User: The target is a DUF4145 domain-containing protein from Alphaproteobacteria.

Target sequence: MSKSARHKLMQALLRGSTHYGTDVRLNHVEDELSELGSVDRAKPVRRQRLLKVIHAARAIDTTLGVILDSNGLVPQHGIGNRLAQLKSLPPATRGYMDHPTMVSYRSSVASVRNKYAHTAGAFPTATHEVDSFVSEVHACMALIL

Starting binder: MTQRERIEFIIREAAKELNALRRDYQRQLRDVARAGGADAGSRAREILAESLHQSRVVLRIANIAIGRELAQ

Here is the predicted structure of the unmutated complex.
């Protein structure tokens, strides 16, 4: 079964990371990204949308944990807090994220994930919002890996 | 693989994804036109905006991956 071109790009980035092969959590991130590629067949569509949010969120949250750990920082709880920690890294560090970029991803990734994680019965109703969220997770991962 | 081959792979996969996005959004635009209705224009604008967003993300990912290769 062929995988999407975006999945292949993300897999190449992940496998090219200096942490790949030394931190087993990146193998788990690869599995989460692969599950994203698989959920297009899930039914009903509201389940498909929720599964996309879950797998993408797990991928970025775990990646942030790896990056922060590798830089000697204790990962705080939550994607938003972990993103904020990247700003405190030295600017030459691979995982560094400047303030405007960090604020942007806190809005497009952390806040969107929180919308669906904290309320029972909160299902994503807009496919484009979910697809945009997944794309923002991919872009964020590409930046810090 | 050589560095050149890895970069060519990145470019090829980005092009495949952009083509796939184009085909999907063209299909959605045809569906909106076929369905018609008072909101067809606003629906079409939303589809085009999402298409641009998705394309920009693909290009950002490819640019980062190529930059990583060139830095090695």
């Amino acid at each position: 079964m062929s995988k999407s071109a975006r999945h292949k790009l993300m897999q190449a980035l992940l496998r090219g990371s200096t942490h790949y092969g030394t931190d087993v959590r990146l193998n788990h991130v690869e599995d989460e990204l692969s599950e994203l590629g698989s959920v297009d067949r899930a039914k009903p569509v509201r389940r498909q949308r929720l599964l996309k949010v879950i797998h993408a969120a797990r991928a970025i949250d775990t990646t942030l944990g790896v990056i922060l750990d590798s830089n000697g920082l204790v990962p705080q709880h939550g994607i938003g807090n972990r993103l904020a920690q990247l700003k405190s890294l030295p600017p030459a560090t691979r995982g560094y994220m400047d303030h405007p970029t960090m604020v942007s991803y806190r809005s497009s990734v952390a806040s969107v994930r929180n919308k669906y994680a904290h309320t029972a019965g909160a299902f994503p109703t807009a496919t484009h919002e979910v697809d945009s969220f997944v794309s923002e997770v991919h872009a964020c991962m590409a930046l810090i890996l | 693989m050589t560095q050149r081959e890895r970069i060519e792979f990145i470019i090829r996969e980005a092009a495949k994804e952009l083509n796939a996005l184009r085909r999907d959004y063209q299909r959605q635009l045809r569906d909106v036109a076929r369905a018609g209705g008072a909101d067809a224009g606003s629906r079409a604008r939303e589809i085009l905006a999402e298409s641009l967003h998705q394309s920009r993300v693909v290009l950002r990912i490819a640019n980062i991956a190529i930059g990583r290769e060139l830095a090695q």

All structures and binding effects here are computed predictions, not measurements.

True or false: E17→A + D24→E is predicted to favor binding over the starting design.

Model: True, by a large margin. In the binder's first helix, A17 gives up a salt bridge to target R6 and packs against target A5, while E24 grazes target M1. The pose shifts, bringing binder F9 and E13 onto target A12. A small residue at 17 may allow this reseating, but neither swap is tested alone. This design becomes the parent, the best so far.

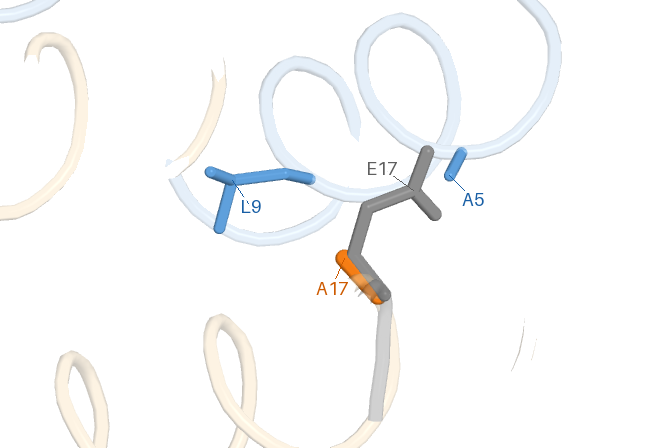
E17→A near target A5 and L9, with the old binder overlaid on the new pose, the old side chain gray, the new orange and target residues blue. The close-ups each come from a single predicted structure, whose polar contacts are dashed; the description keeps to bonds found in a majority of the models.

User: Is I64→H + R68→E predicted to be neutral?

Model: No, it is very detrimental. In the second helix, H64 keeps isoleucine's packing partners and adds hydrogen bonds to target Y105 and the A139 backbone. E68, however, loses arginine's hydrogen bonds to the target backbone at A142 and L145, gaining one at G95. Either swap could be costly, and both are dropped.

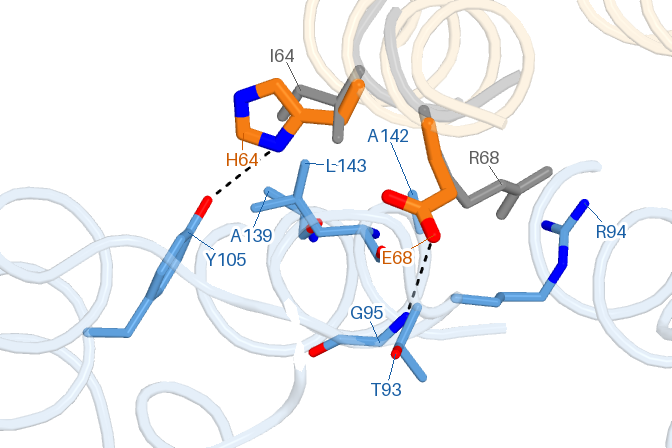
I64→H + R68→E with target R94, G95, Y105, A139, A142 and L143.

User: True or false: with I10→T, predicted binding falls below the parent's.

Model: True, it falls. This first-helix position still touches target L13, but binder R68 stops packing on target L145. The smaller, polar threonine probably suits a leucine neighbor less well.

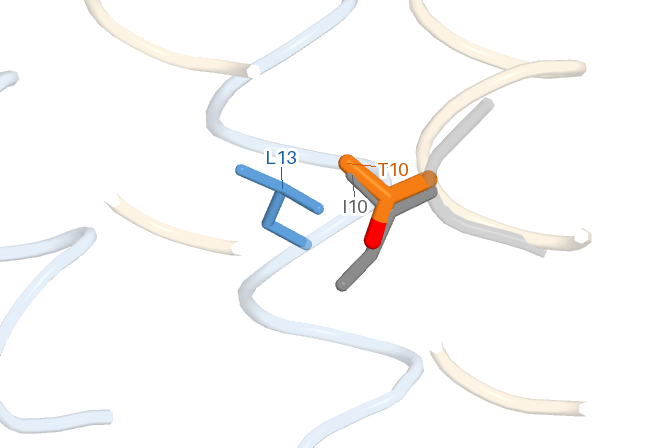
I10→T beside target L13.

User: Is R60→E + Q72→E predicted to strengthen or weaken binding?

Model: To weaken it greatly. Binder R60, in the second helix, loses its salt bridge to target E136, the terminal residue 72 leaves target R94, and the pose shifts. Replacing a charge pair with two acids is a plausible cause, though the swaps aren't separated.

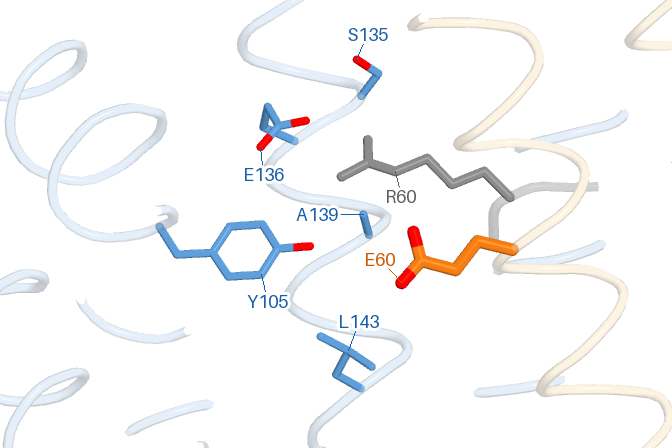
R60→E with target Y105, E136, A139 and L143.

User: Does S51→F make the modelled complex less stable?

Model: No, stability is about the same. Neither side chain at this second-helix position makes steady contact with the target, so the parent stays.

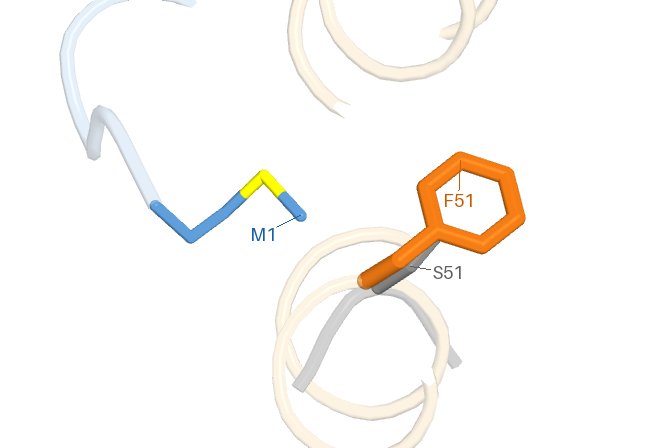
S51→F with target M1.

User: True or false: E13→D + I61→V is predicted to favor binding.

Model: False; it strongly disfavors it. In a shifted pose, binder residue 13 moves from target A12 to A5, K8 and L9. In the second helix, V61 keeps target L9 and M10 but loses H138. Both side chains get shorter, and this step can't apportion the loss.

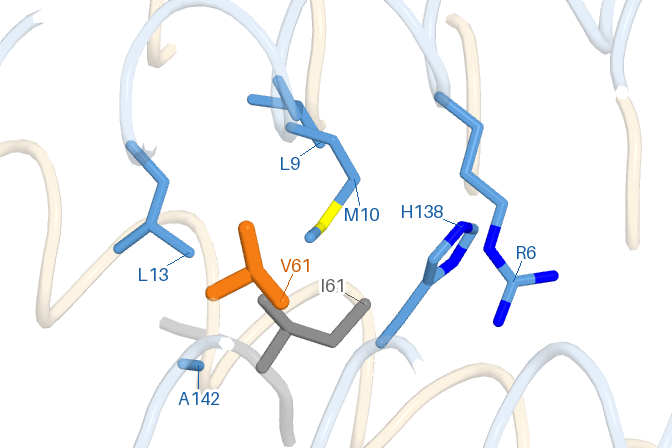
I61→V with target L9, M10 and H138.

User: Is R68→D a neutral change in the predictions?

Model: No, it is highly detrimental. Aspartate turns a like-charge encounter with target R94 into a salt bridge. But arginine's packing on target L143 and L145 and its backbone hydrogen bonds to A142 and L145 vanish, and the pose shifts. Its reach and hydrogen-bond donors seem to matter more than matching the nearby charge.

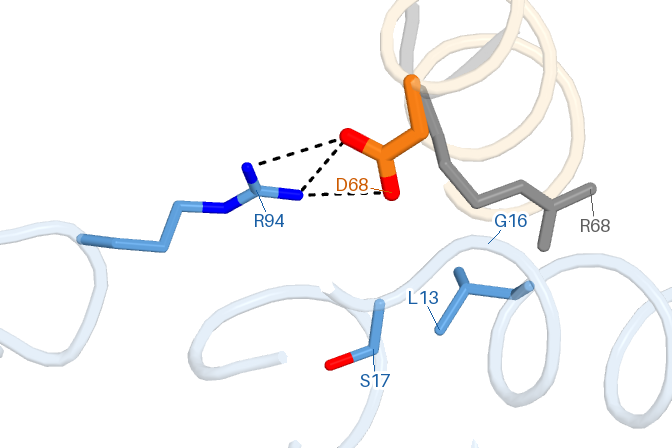
R68→D near target L13, G16 and R94, with the old binder overlaid on the new pose.

User: True or false: with V57→I, the binder is expected to bind less well than the parent.

Model: False; it is expected to bind about as well. Isoleucine in the second helix packs on target R6 and S135, which valine only brushes, but this brings no clear gain and isn't kept.

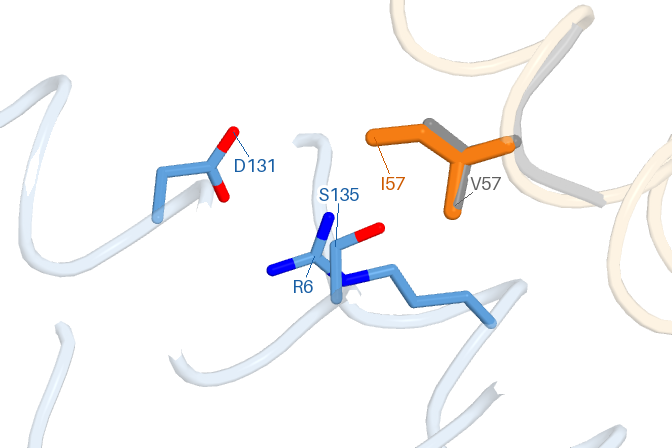
V57→I with target R6, D131 and S135.

User: Is Q54→E predicted to strengthen or weaken binding?

Model: To strengthen it. Glutamine at this second-helix position makes only glancing contacts, whereas glutamate forms a salt bridge with target R6 and packs on K3. Binder V57 also settles onto target R6, and V58 onto target A5. The basic patch apparently outweighs repulsion from target D131. This is the new parent.

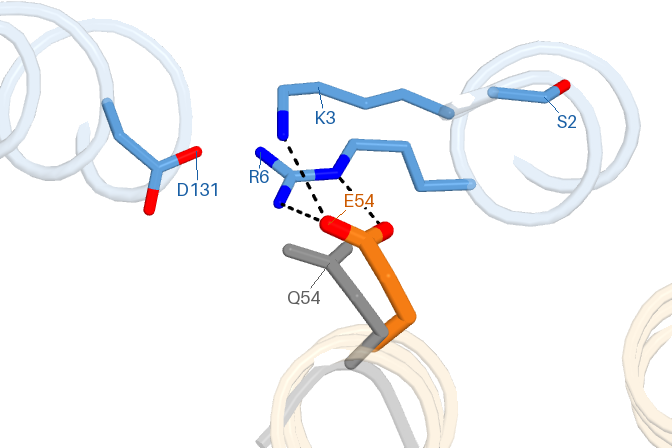
Q54→E among target S2, K3, R6 and D131.

User: Does Y25→F make the predicted association less stable?

Model: No, it stays about the same. This first-helix residue loses its packing on target M1, a contact that seems dispensable. The parent keeps tyrosine.

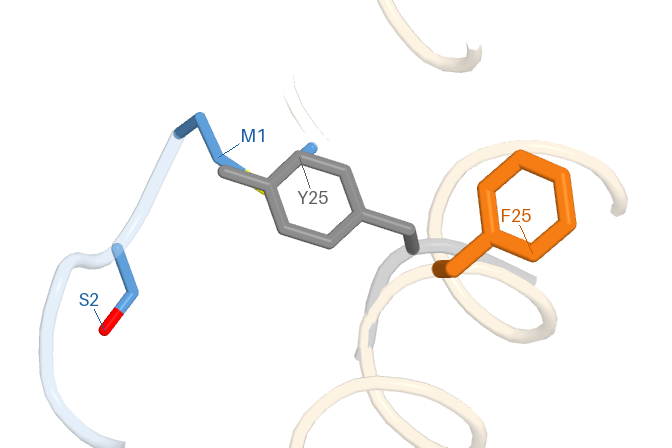
Y25→F near target M1 and S2.

User: True or false: I10→L + R68→E should favor binding in the model.

Model: False; it disfavors it. Binder L10 only skims target L13. E68 keeps target L143 but loses L145 and the backbone hydrogen bonds, since a carboxylate cannot donate to carbonyls. That fits the other acidic swaps at 68, though leucine may contribute.

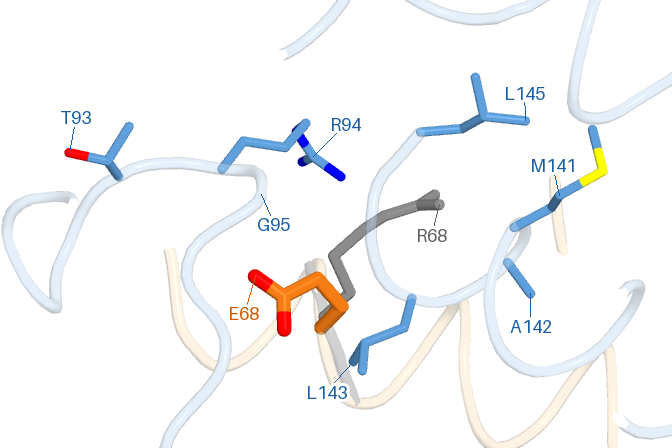
R68→E with target R94, A142, L143 and L145.

User: Is I61→S neutral for predicted binding?

Model: Yes, about neutral, so the parent stays. Packing on target L9, M10 and H138 fades to light touches, and the contacts don't explain why that costs so little. It hints that E13→D drove the loss seen with I61→V, although that step had a different parent.

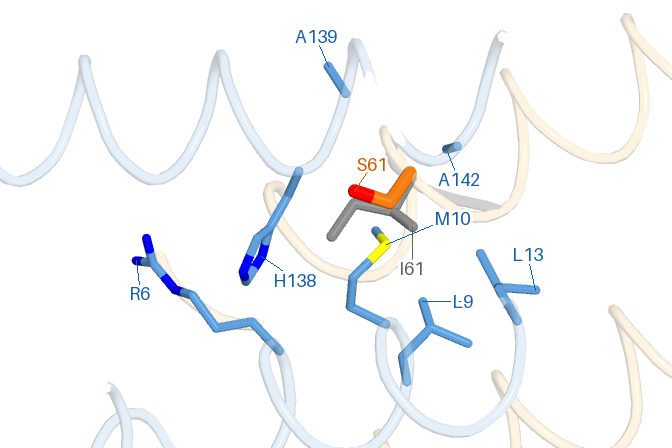
I61→S with target L9, M10, H138, A139 and A142.

User: True or false: with A14→K + I61→K, predicted binding no longer matches the parent's.

Model: True, it is far weaker, and no reliable pose emerges. In the parent, binder A14 lies near target L9, and I61 sits against L9, M10 and H138. Long, charged lysines probably fit this largely nonpolar patch poorly, but either could be responsible.

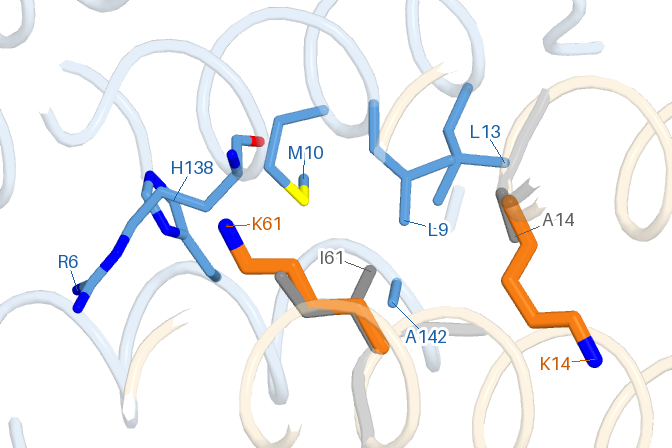
A14→K + I61→K overlaid on the parent's pose, near target L9, M10, L13 and H138.

User: Is I64→Y predicted to strengthen or weaken binding?

Model: To weaken it. Tyrosine still packs on target A139 and L143 but loses A142. A flat ring may fit this helical surface less well than a branched aliphatic chain, which is also consistent with the H64 variant.

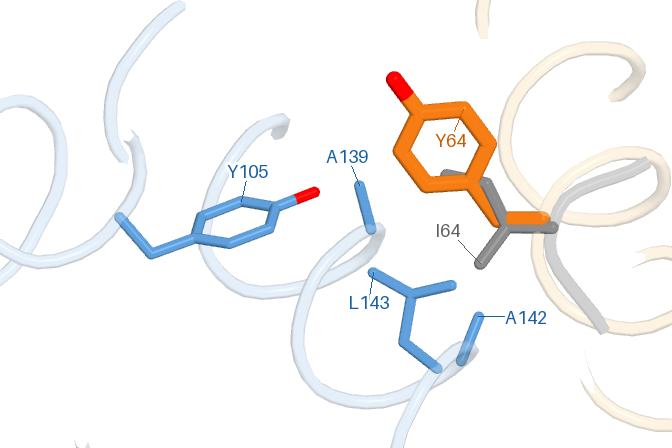
I64→Y with target Y105, A139, A142 and L143.

User: Does R60→P + I61→Q destabilize the modelled association?

Model: Yes, greatly. P60 loses the salt bridge to target E136, and Q61 trades target H138 for a hydrogen bond to the target's R6 backbone. Binder E54 also loses its salt bridge. Proline may distort the second helix, though its effect isn't isolated.

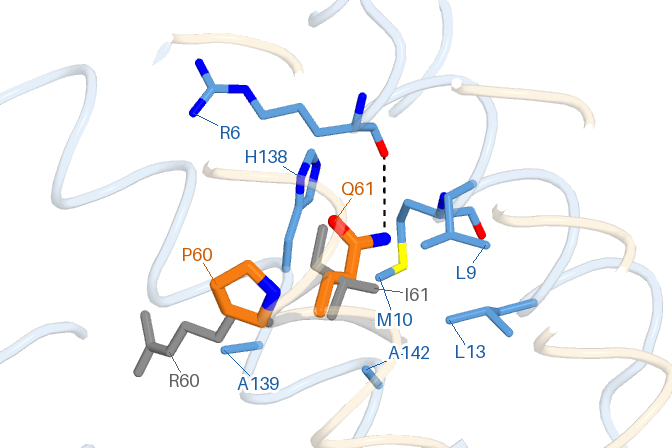
R60→P + I61→Q with target R6, L9, M10, H138 and A139.

User: True or false: F9→Y is predicted to favor binding.

Model: False; it is essentially unaffected. The first-helix ring still packs on target A12, and tyrosine adds a hydrogen bond to that residue's backbone, perhaps merely replacing one to water. The swap isn't kept.

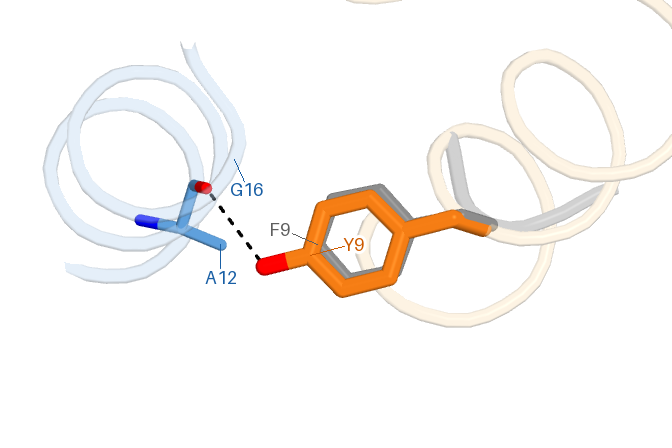
F9→Y beside target A12 and G16.

User: Is Q72→T expected to be neutral?

Model: Yes. The binder's last residue goes from packing on target R94 to brushing the A92–R94 loop, so that packing seems to contribute little. The parent stays.

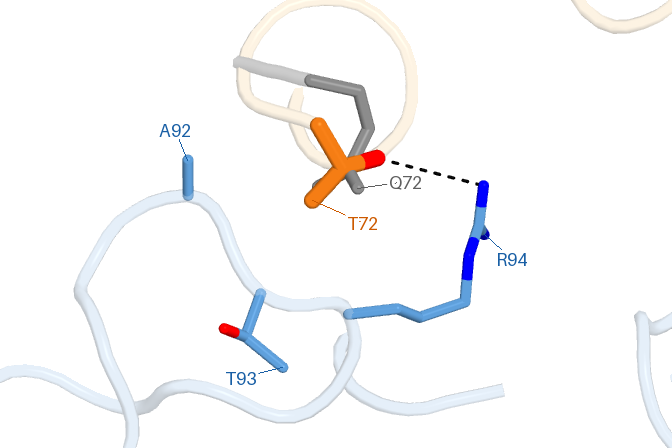
Q72→T near target A92, T93 and R94.

User: Which design comes out best, and what does this target want?

Model: The best carries E17→A + D24→E + Q54→E. It has a confidently modelled interface and is predicted to bind far better than the start.

Final binder: MTQRERIEFIIREAAKALNALRREYQRQLRDVARAGGADAGSRAREILAESLHESRVVLRIANIAIGRELAQ

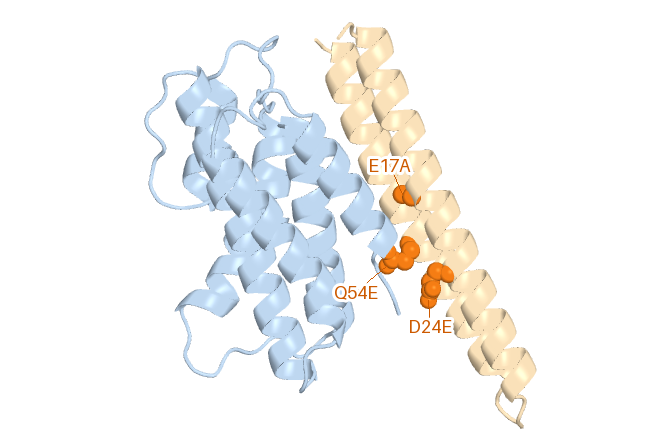
The final complex, with the target pale blue, the binder pale orange and the changed side chains as orange spheres.

The predictions favor isoleucine at binder 10, against target L13, and at binder 64, against target A139, A142 and L143. They favor glutamate at 54 to pair with target R6, and arginine at 68 to hydrogen-bond to the target backbone at A142 and L145. Alanine at 17 and the R60 salt bridge to target E136 also look useful, though both are tested only in paired swaps. Binder positions 9, 25, 51, 57 and 72 tolerate the single swaps tried, and 61 accepts serine.

The predictions argue against acids at 68, threonine at 10 and tyrosine at 64. With less certainty, they also disfavor aspartate at 13, lysines at 14 and 61, and glutamate or proline at 60.